Biochemist: The target is a DUF721 domain-containing protein from Burkholderiales: MIPLEQAVRASTVLSAITQRVAQSQQLLQLTLPLLPPTLRDQVAAGPLDDGVWCVLVNNPAASSKLRQLAPTLLQALQSSGQPVASLRIKVRQHAAG

The starting nanobody, numbered sequentially, is: QVKLQQSGGGLVQPGGSLRLSCAASESGLNIYEMGWYRQAPGNQRELVATITSDGSANYADSVKGRFTISRDNAKNTVYLQMNNLEPGDTAVYYCNLFLRLPGDTLEIYWGQGTQVTVSS

Structure prediction before any mutation:
């Protein structure tokens, strides 16, 4: 049997992680209409930590396209009240999959 | 956290010139690109100019031939020389940079904004 303190702590951590995943997916959904259709399939939601939202991209070409749009995306997210101060753009390693 | 400090700006008559500056607060930064954007009331923030670490510059059509972007890599500072200013150039000007992080990662940082007003 797990001690009550450990069970409460574990449940709180899981709930916080679930909320961050939902928040990041909401950010992605808000940005998709702002992206060219060909870029939409190349991006995925990454972590949102301390106001920094990471957007994952499949390859360097997608990174370059997203970089050009990133200031516009950030302003749009901030204008809709999202708690995002900055963006990161990271090329993920499994683009061939 | 990287902080950007902007300076310059102000009120100028049509046809005048201004020079904006923007310096990063820390040394030793791996900066991929620096740039200038502007936002007039009621408008979206728009690109003005960008410059990569190798000195390659890109300009919005509306400012080509009038504005010049430059950077001092040793000081992590970007400049915008604005000549032949027009009332349509009135806006808050923001600098930014893309910091290169490990793992093919770029992160954006913004300056606080500097008002430029072109009025007779």
């Amino acid at each position: 049997m797990i001690p009550l303190e450990q069970a409460v702590r574990a449940s709180t951590v899981l709930s916080a992680i679930t909320q961050r995943v939902a928040q990041s997916q909401q950010l992605l959904q808000l940005t998709l209409p702002l992206l060219p259709p060909t870029l939409r399939d190349q991006v995925a939601a990454g972590p949102l930590d301390d106001g920094v939202w990471c957007v994952l991209v499949n390859n360097p070409a997608a990174s370059s396209k997203l970089r050009q749009l990133a200031p516009t995306l950030l302003q749009a997210l901030q204008s809709s009240g999202q708690p995002v101060a900055s963006l990161r753009i990271k090329v993920r390693q499994h683009a061939a999959g | 956290q990287v902080k950007l400090q902007q300076s310059g700006g102000g009120l100028v008559q049509p046809g005048g010139s201004l020079r904006l500056s923007c310096a990063a607060s820390e040394s030793g930064l791996n900066i991929y690109e620096m740039g200038w954007y502007r936002q007039a009331p009621g408008n979206q923030r728009e690109l003005v100019a960008t410059i990569t670490s190798d000195g390659s510059a890109n300009y919005a059509d509306s400012v080509k031939g009038r504005f010049t972007i430059s950077r001092d890599n040793a000081k992590n500072t970007v400049y915008l020389q604005m000549n032949n200013l027009e009332p349509g150039d009135t806006a808050v000007y923001y600098c930014n940079l893309f910091l290169r992080l490990p793992g093919d990662t770029l992160e954006i940082y913004w300056g606080q904004g500097t008002q430029v007003t072109v009025s007779s």

Structural biologist: All structures and binding effects discussed here are predicted, not measured.

Biochemist: The first mutant carries N30R, F98I and Y109K. What do the original residues touch?

Structural biologist: N30 has no stable contact, while in CDR3, F98 rests against target R67 and A70, and Y109 grazes target S86. The set is predicted to boost binding and becomes the running best. I98 keeps only R67, K109 sits closer against S86, and R30 stays clear. Closer packing may help, but no replacement is isolated.

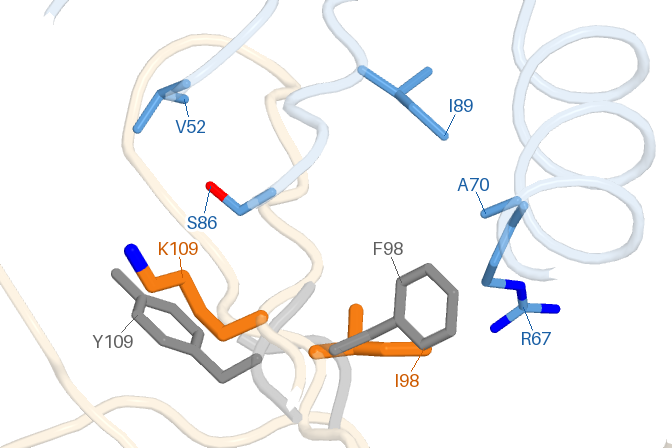
F98I and Y109K near target R67, A70 and S86, with old side chains gray, new ones orange and target residues blue. Here and below, any dashes link polar atoms that lie close in one sampled model; the text follows the consensus of the predictions, so the two can differ.

Biochemist: What about L101Q, T105V and L106I?

Structural biologist: L101 touches target R88, T105 touches R88 and K90, and L106 pairs its backbone with target I89. This mutant is expected to be a far weaker binder. It has no reliable placement, so the cause is unclear.

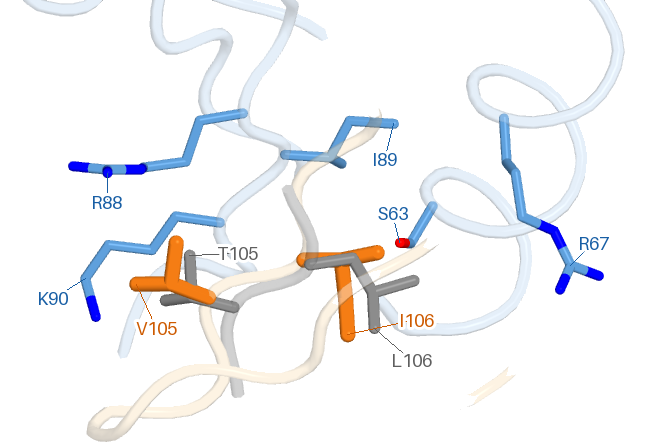
L106I and T105V beside target R88, I89 and K90.

Biochemist: And S56T, L106Y and K109Y?

Structural biologist: S56 in CDR2 is off the interface, L106 pairs with target I89, and K109 meets target S86. The combination is computed to be unfavorable. Y106 adds contact with target R67, but Y109 only brushes S86 and L101 leaves target R88, losses that may outweigh the gain.

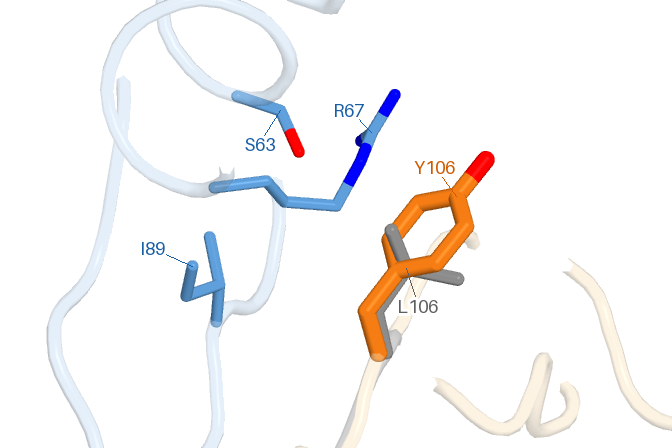
L106Y beside target S63, R67 and I89.

Biochemist: How do I98Q, L106E and E107M fare?

Structural biologist: I98 touches target R67, L106 bonds to I89, and E107 forms a salt bridge with target R88. They are predicted to be severely damaging. No convincing binding mode emerges, possibly because methionine cannot sustain that bridge.

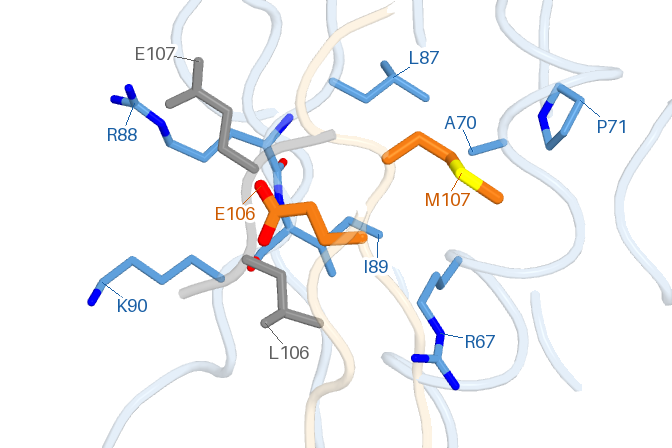
L106E and E107M near target R67, R88 and I89.

Biochemist: Suppose T105D accompanies L106Y?

Structural biologist: T105 lies against target R88 and K90, next to L106's backbone bond with I89. The pair is predicted to be advantageous and is carried forward. D105 forms a salt bridge with K90, while Y106 keeps the backbone bond and reaches target R67. E107 gains a hydrogen bond to target S86, although binder G103 and D104 lose theirs to the target. Charge pairing plausibly helps, since Y106 also appears in a mutant predicted to be weaker.

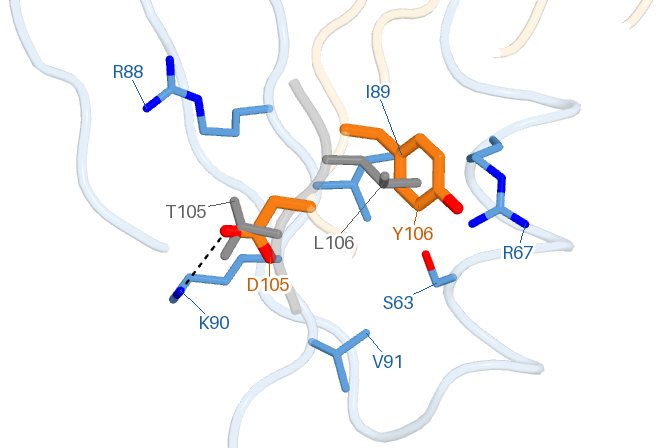
L106Y and T105D beside target R67, I89 and K90.

Biochemist: What follows from N96Y, Y106F and E107Y?

Structural biologist: N96 touches target P71, Y106 touches R67, and E107 engages S86 and R88. Together they are predicted to diminish binding sharply, leaving no dependable pose. Losing the acid at 107 is again a suspect.

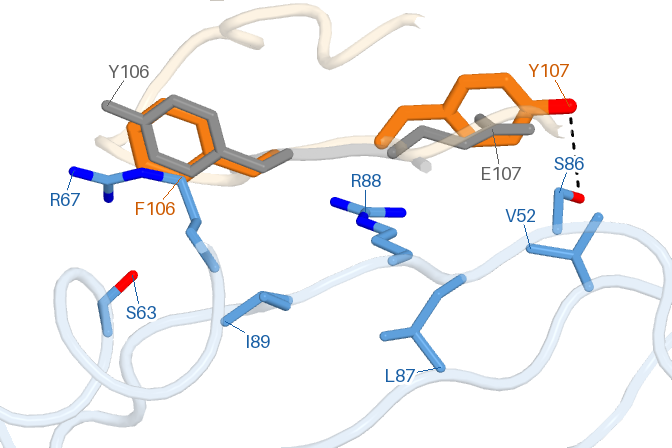
Y106F and E107Y near target R67, S86 and R88.

Biochemist: Take I98W, D105T and Y106E.

Structural biologist: I98 now just skims target R67, D105 bridges to K90, and Y106 leans on R67. These are predicted to be tolerated, with little net change, so the running best stands. W98 covers target R67, A70 and I89, T105 meets R88, and E106 gains a salt bridge to R67 and a hydrogen bond to S63. Those gains may offset the lost K90 bridge.

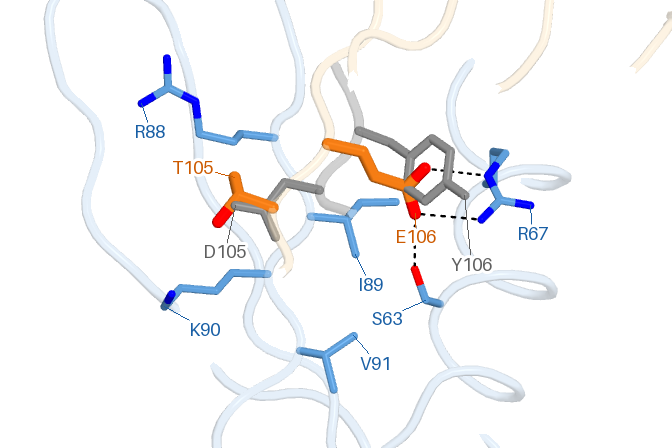
Y106E and D105T near target S63, R67, R88 and K90.

Biochemist: And L101I with D105G?

Structural biologist: L101 rests on target R88, and D105 pairs with K90. The result is computed to be highly unfavorable, and its position is uncertain. Glycine removes the charge and could loosen the loop.

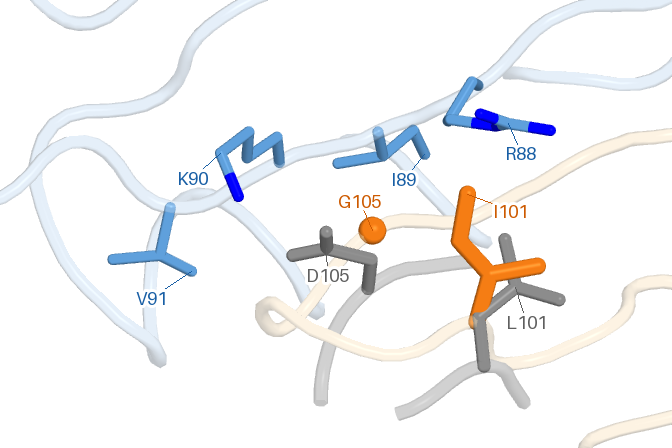
D105G and L101I near target R88 and K90.

Biochemist: What about I108Q and K109I?

Structural biologist: I108 nestles among target A70, P71, L87 and I89, pairing its backbone with L87, and K109 touches S86. A much weaker binder is expected, with no trustworthy pose. Polar glutamine probably suits that hydrophobic patch between helix and strand poorly.

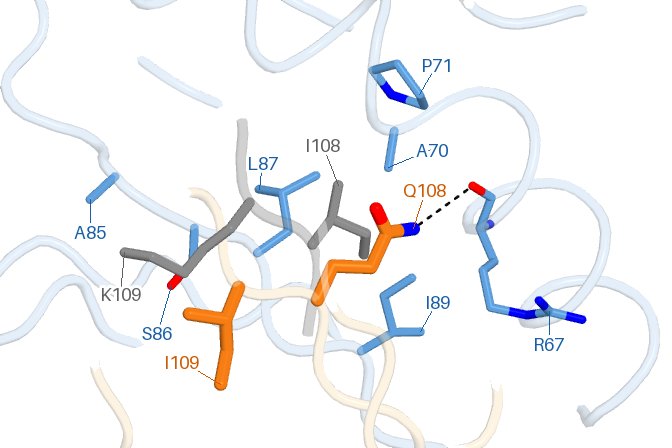
I108Q and K109I near target A70, P71, S86, L87 and I89.

Biochemist: How about D105N and Y106R?

Structural biologist: D105 and Y106 face target K90 and R67, respectively. The replacements are predicted to be very damaging. No firm placement results, perhaps because they remove an acid and add a positive charge beside an already basic surface.

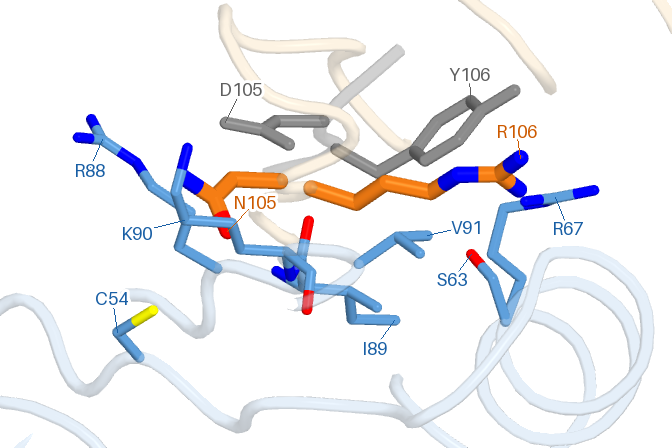
Y106R and D105N beside target R67 and K90.

Biochemist: Consider Y32R and I108L.

Structural biologist: Y32 in CDR1 lies on target R67, and I108 fills the hydrophobic patch. Predicted binding falls steeply, and the pose is unresolved. Arginine might repel R67, or leucine's different branching might fit badly.

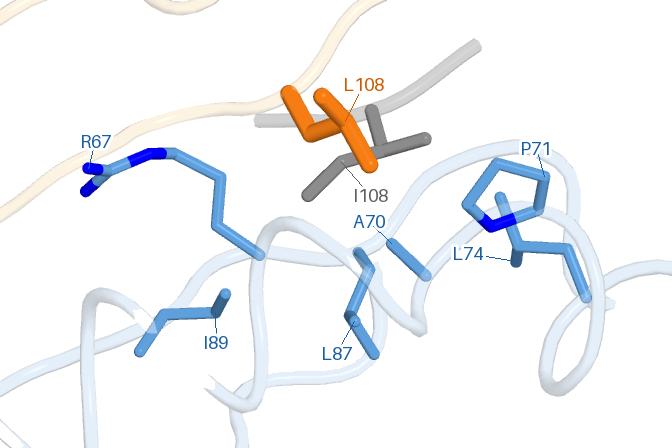
I108L among target A70, P71, L87 and I89.

Biochemist: What do N96M and Y106S do?

Structural biologist: N96 contacts target P71, and Y106 covers R67. This pair is computed to be strongly unfavorable. M96 still touches P71 and S106 hydrogen-bonds to R67, but I108 loses P71, and E107 and K109 stop packing against target S86. The loop seems to sit less snugly.

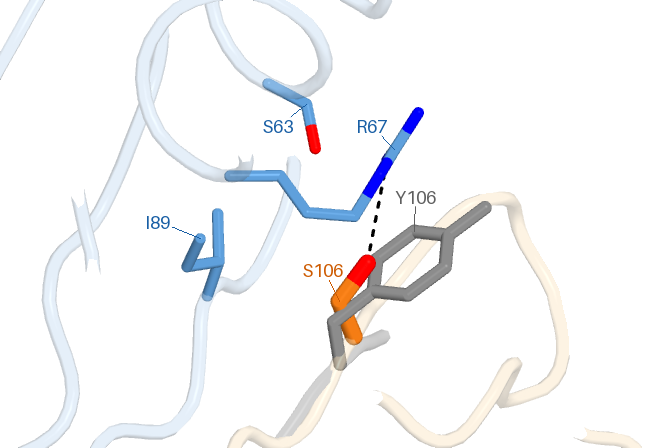
Y106S beside target S63, R67 and I89.

Biochemist: And Y32F, M34S and A57L?

Structural biologist: Y32 touches target R67, while M34 and CDR2's A57 make no lasting contact. This is expected to be a much stronger binder and becomes the running best. F32 keeps R67, S34 and L57 stay off the target, and K109 adds target A85. The contacts hardly explain so large a gain.

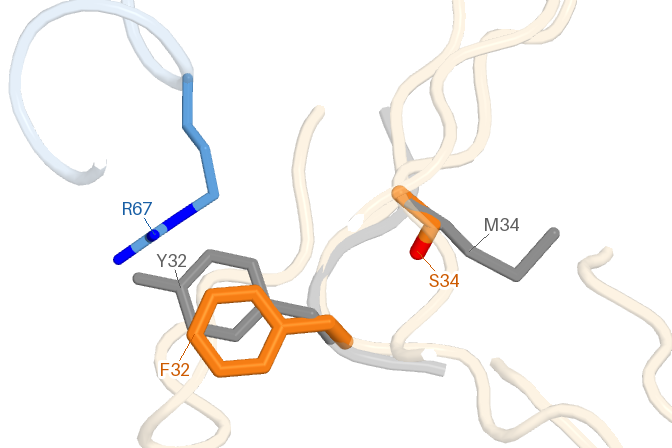
Y32F and M34S, with target R67.

Biochemist: What of N96D, Y106F and I108F?

Structural biologist: N96 meets target P71, Y106 meets R67, and I108 occupies the hydrophobic patch. They are predicted to diminish binding greatly. The nanobody shifts, with both phenylalanines on target P47 and C54, and D96 grazing V13. A ring at 108 may be too bulky for the original site.

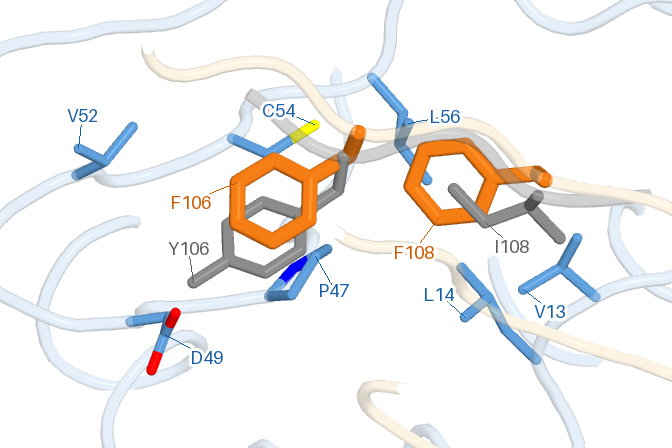
I108F and Y106F near target P47, C54 and L56.

Biochemist: Then D105T, Y106W and K109Y?

Structural biologist: D105 bridges to target K90, Y106 touches R67 and pairs with I89, and K109 contacts A85 and S86. The outcome is computed to be markedly unfavorable. In an altered pose, T105 meets target R88, Y109 disengages, and W106 takes the hydrophobic patch and the L87 backbone bond. Tryptophan may be pulling the strand pairing out of register.

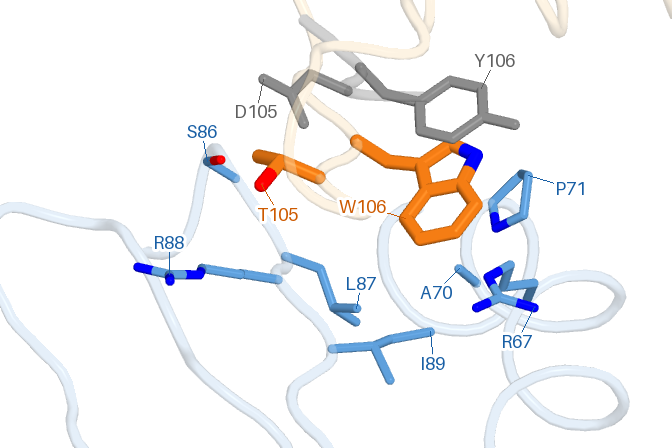
Y106W and D105T near target A70, P71, L87 and R88.

Biochemist: How do N96H and Y106K compare?

Structural biologist: N96 sits against target P71 and Y106 against R67. The mutant is expected to bind far more weakly. H96 and I108 both lose P71, and K106 puts its positive charge near R67, where repulsion is likely.

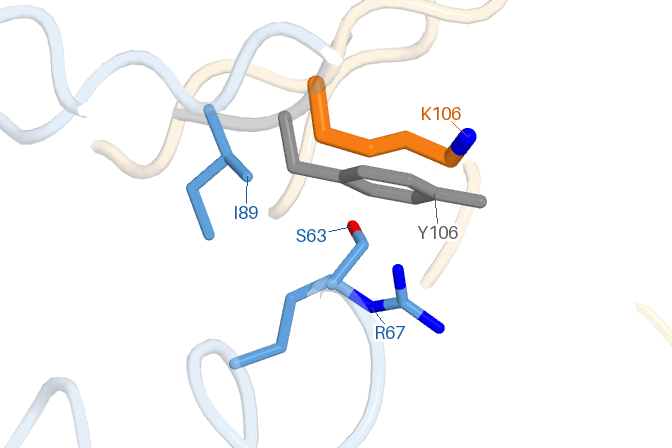
Y106K beside target S63, R67 and I89.

Biochemist: And L101R, D105Y and E107P?

Structural biologist: L101 touches target R88, while D105 and E107 bridge to K90 and R88. These are predicted to be highly damaging, with no credible pose. Both acids disappear, and proline may distort the paired strand.

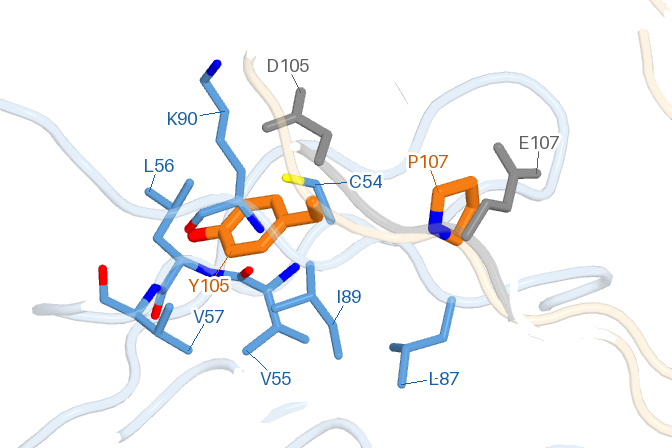
D105Y and E107P near target L87, I89 and K90.

Biochemist: Which design is best overall?

Structural biologist: The one combining N30R, Y32F, M34S, A57L, F98I, T105D, L106Y and Y109K. It has a confidently modelled interface and is expected to bind far better than the start.

Its sequence is: QVKLQQSGGGLVQPGGSLRLSCAASESGLRIFESGWYRQAPGNQRELVATITSDGSLNYADSVKGRFTISRDNAKNTVYLQMNNLEPGDTAVYYCNLILRLPGDDYEIKWGQGTQVTVSS

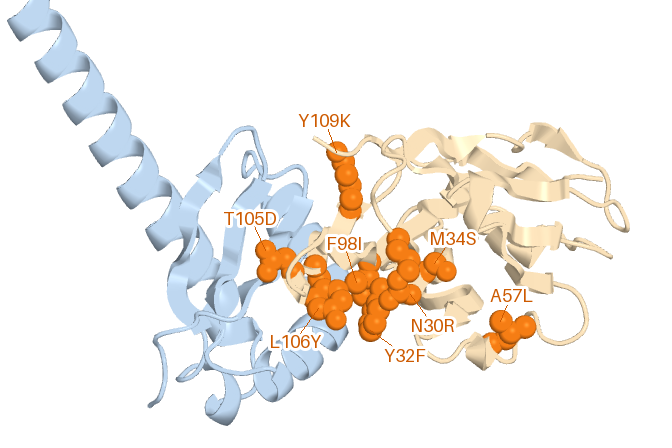
The final complex, with the target pale blue, the binder pale orange and side chains differing from the start as orange spheres.

Biochemist: So what does this target want?

Structural biologist: The predictions favor a CDR3 that pairs with the target strand, through binder 106 and 108 to target I89 and L87. They favor isoleucine at 108 in the hydrophobic patch, with framework W110 against target P71, L74 and Q75. Acids at binder 105 and 107 complement target K90 and R88, and K109 lies along A85 and S86. Target R67 suits F32 and Y106, or glutamate at 106 in one combination.

They disfavor positive charges facing R67, losing the acid at 107, and replacing I108 or N96. Because every mutant combines replacements, these single-position preferences remain inferences.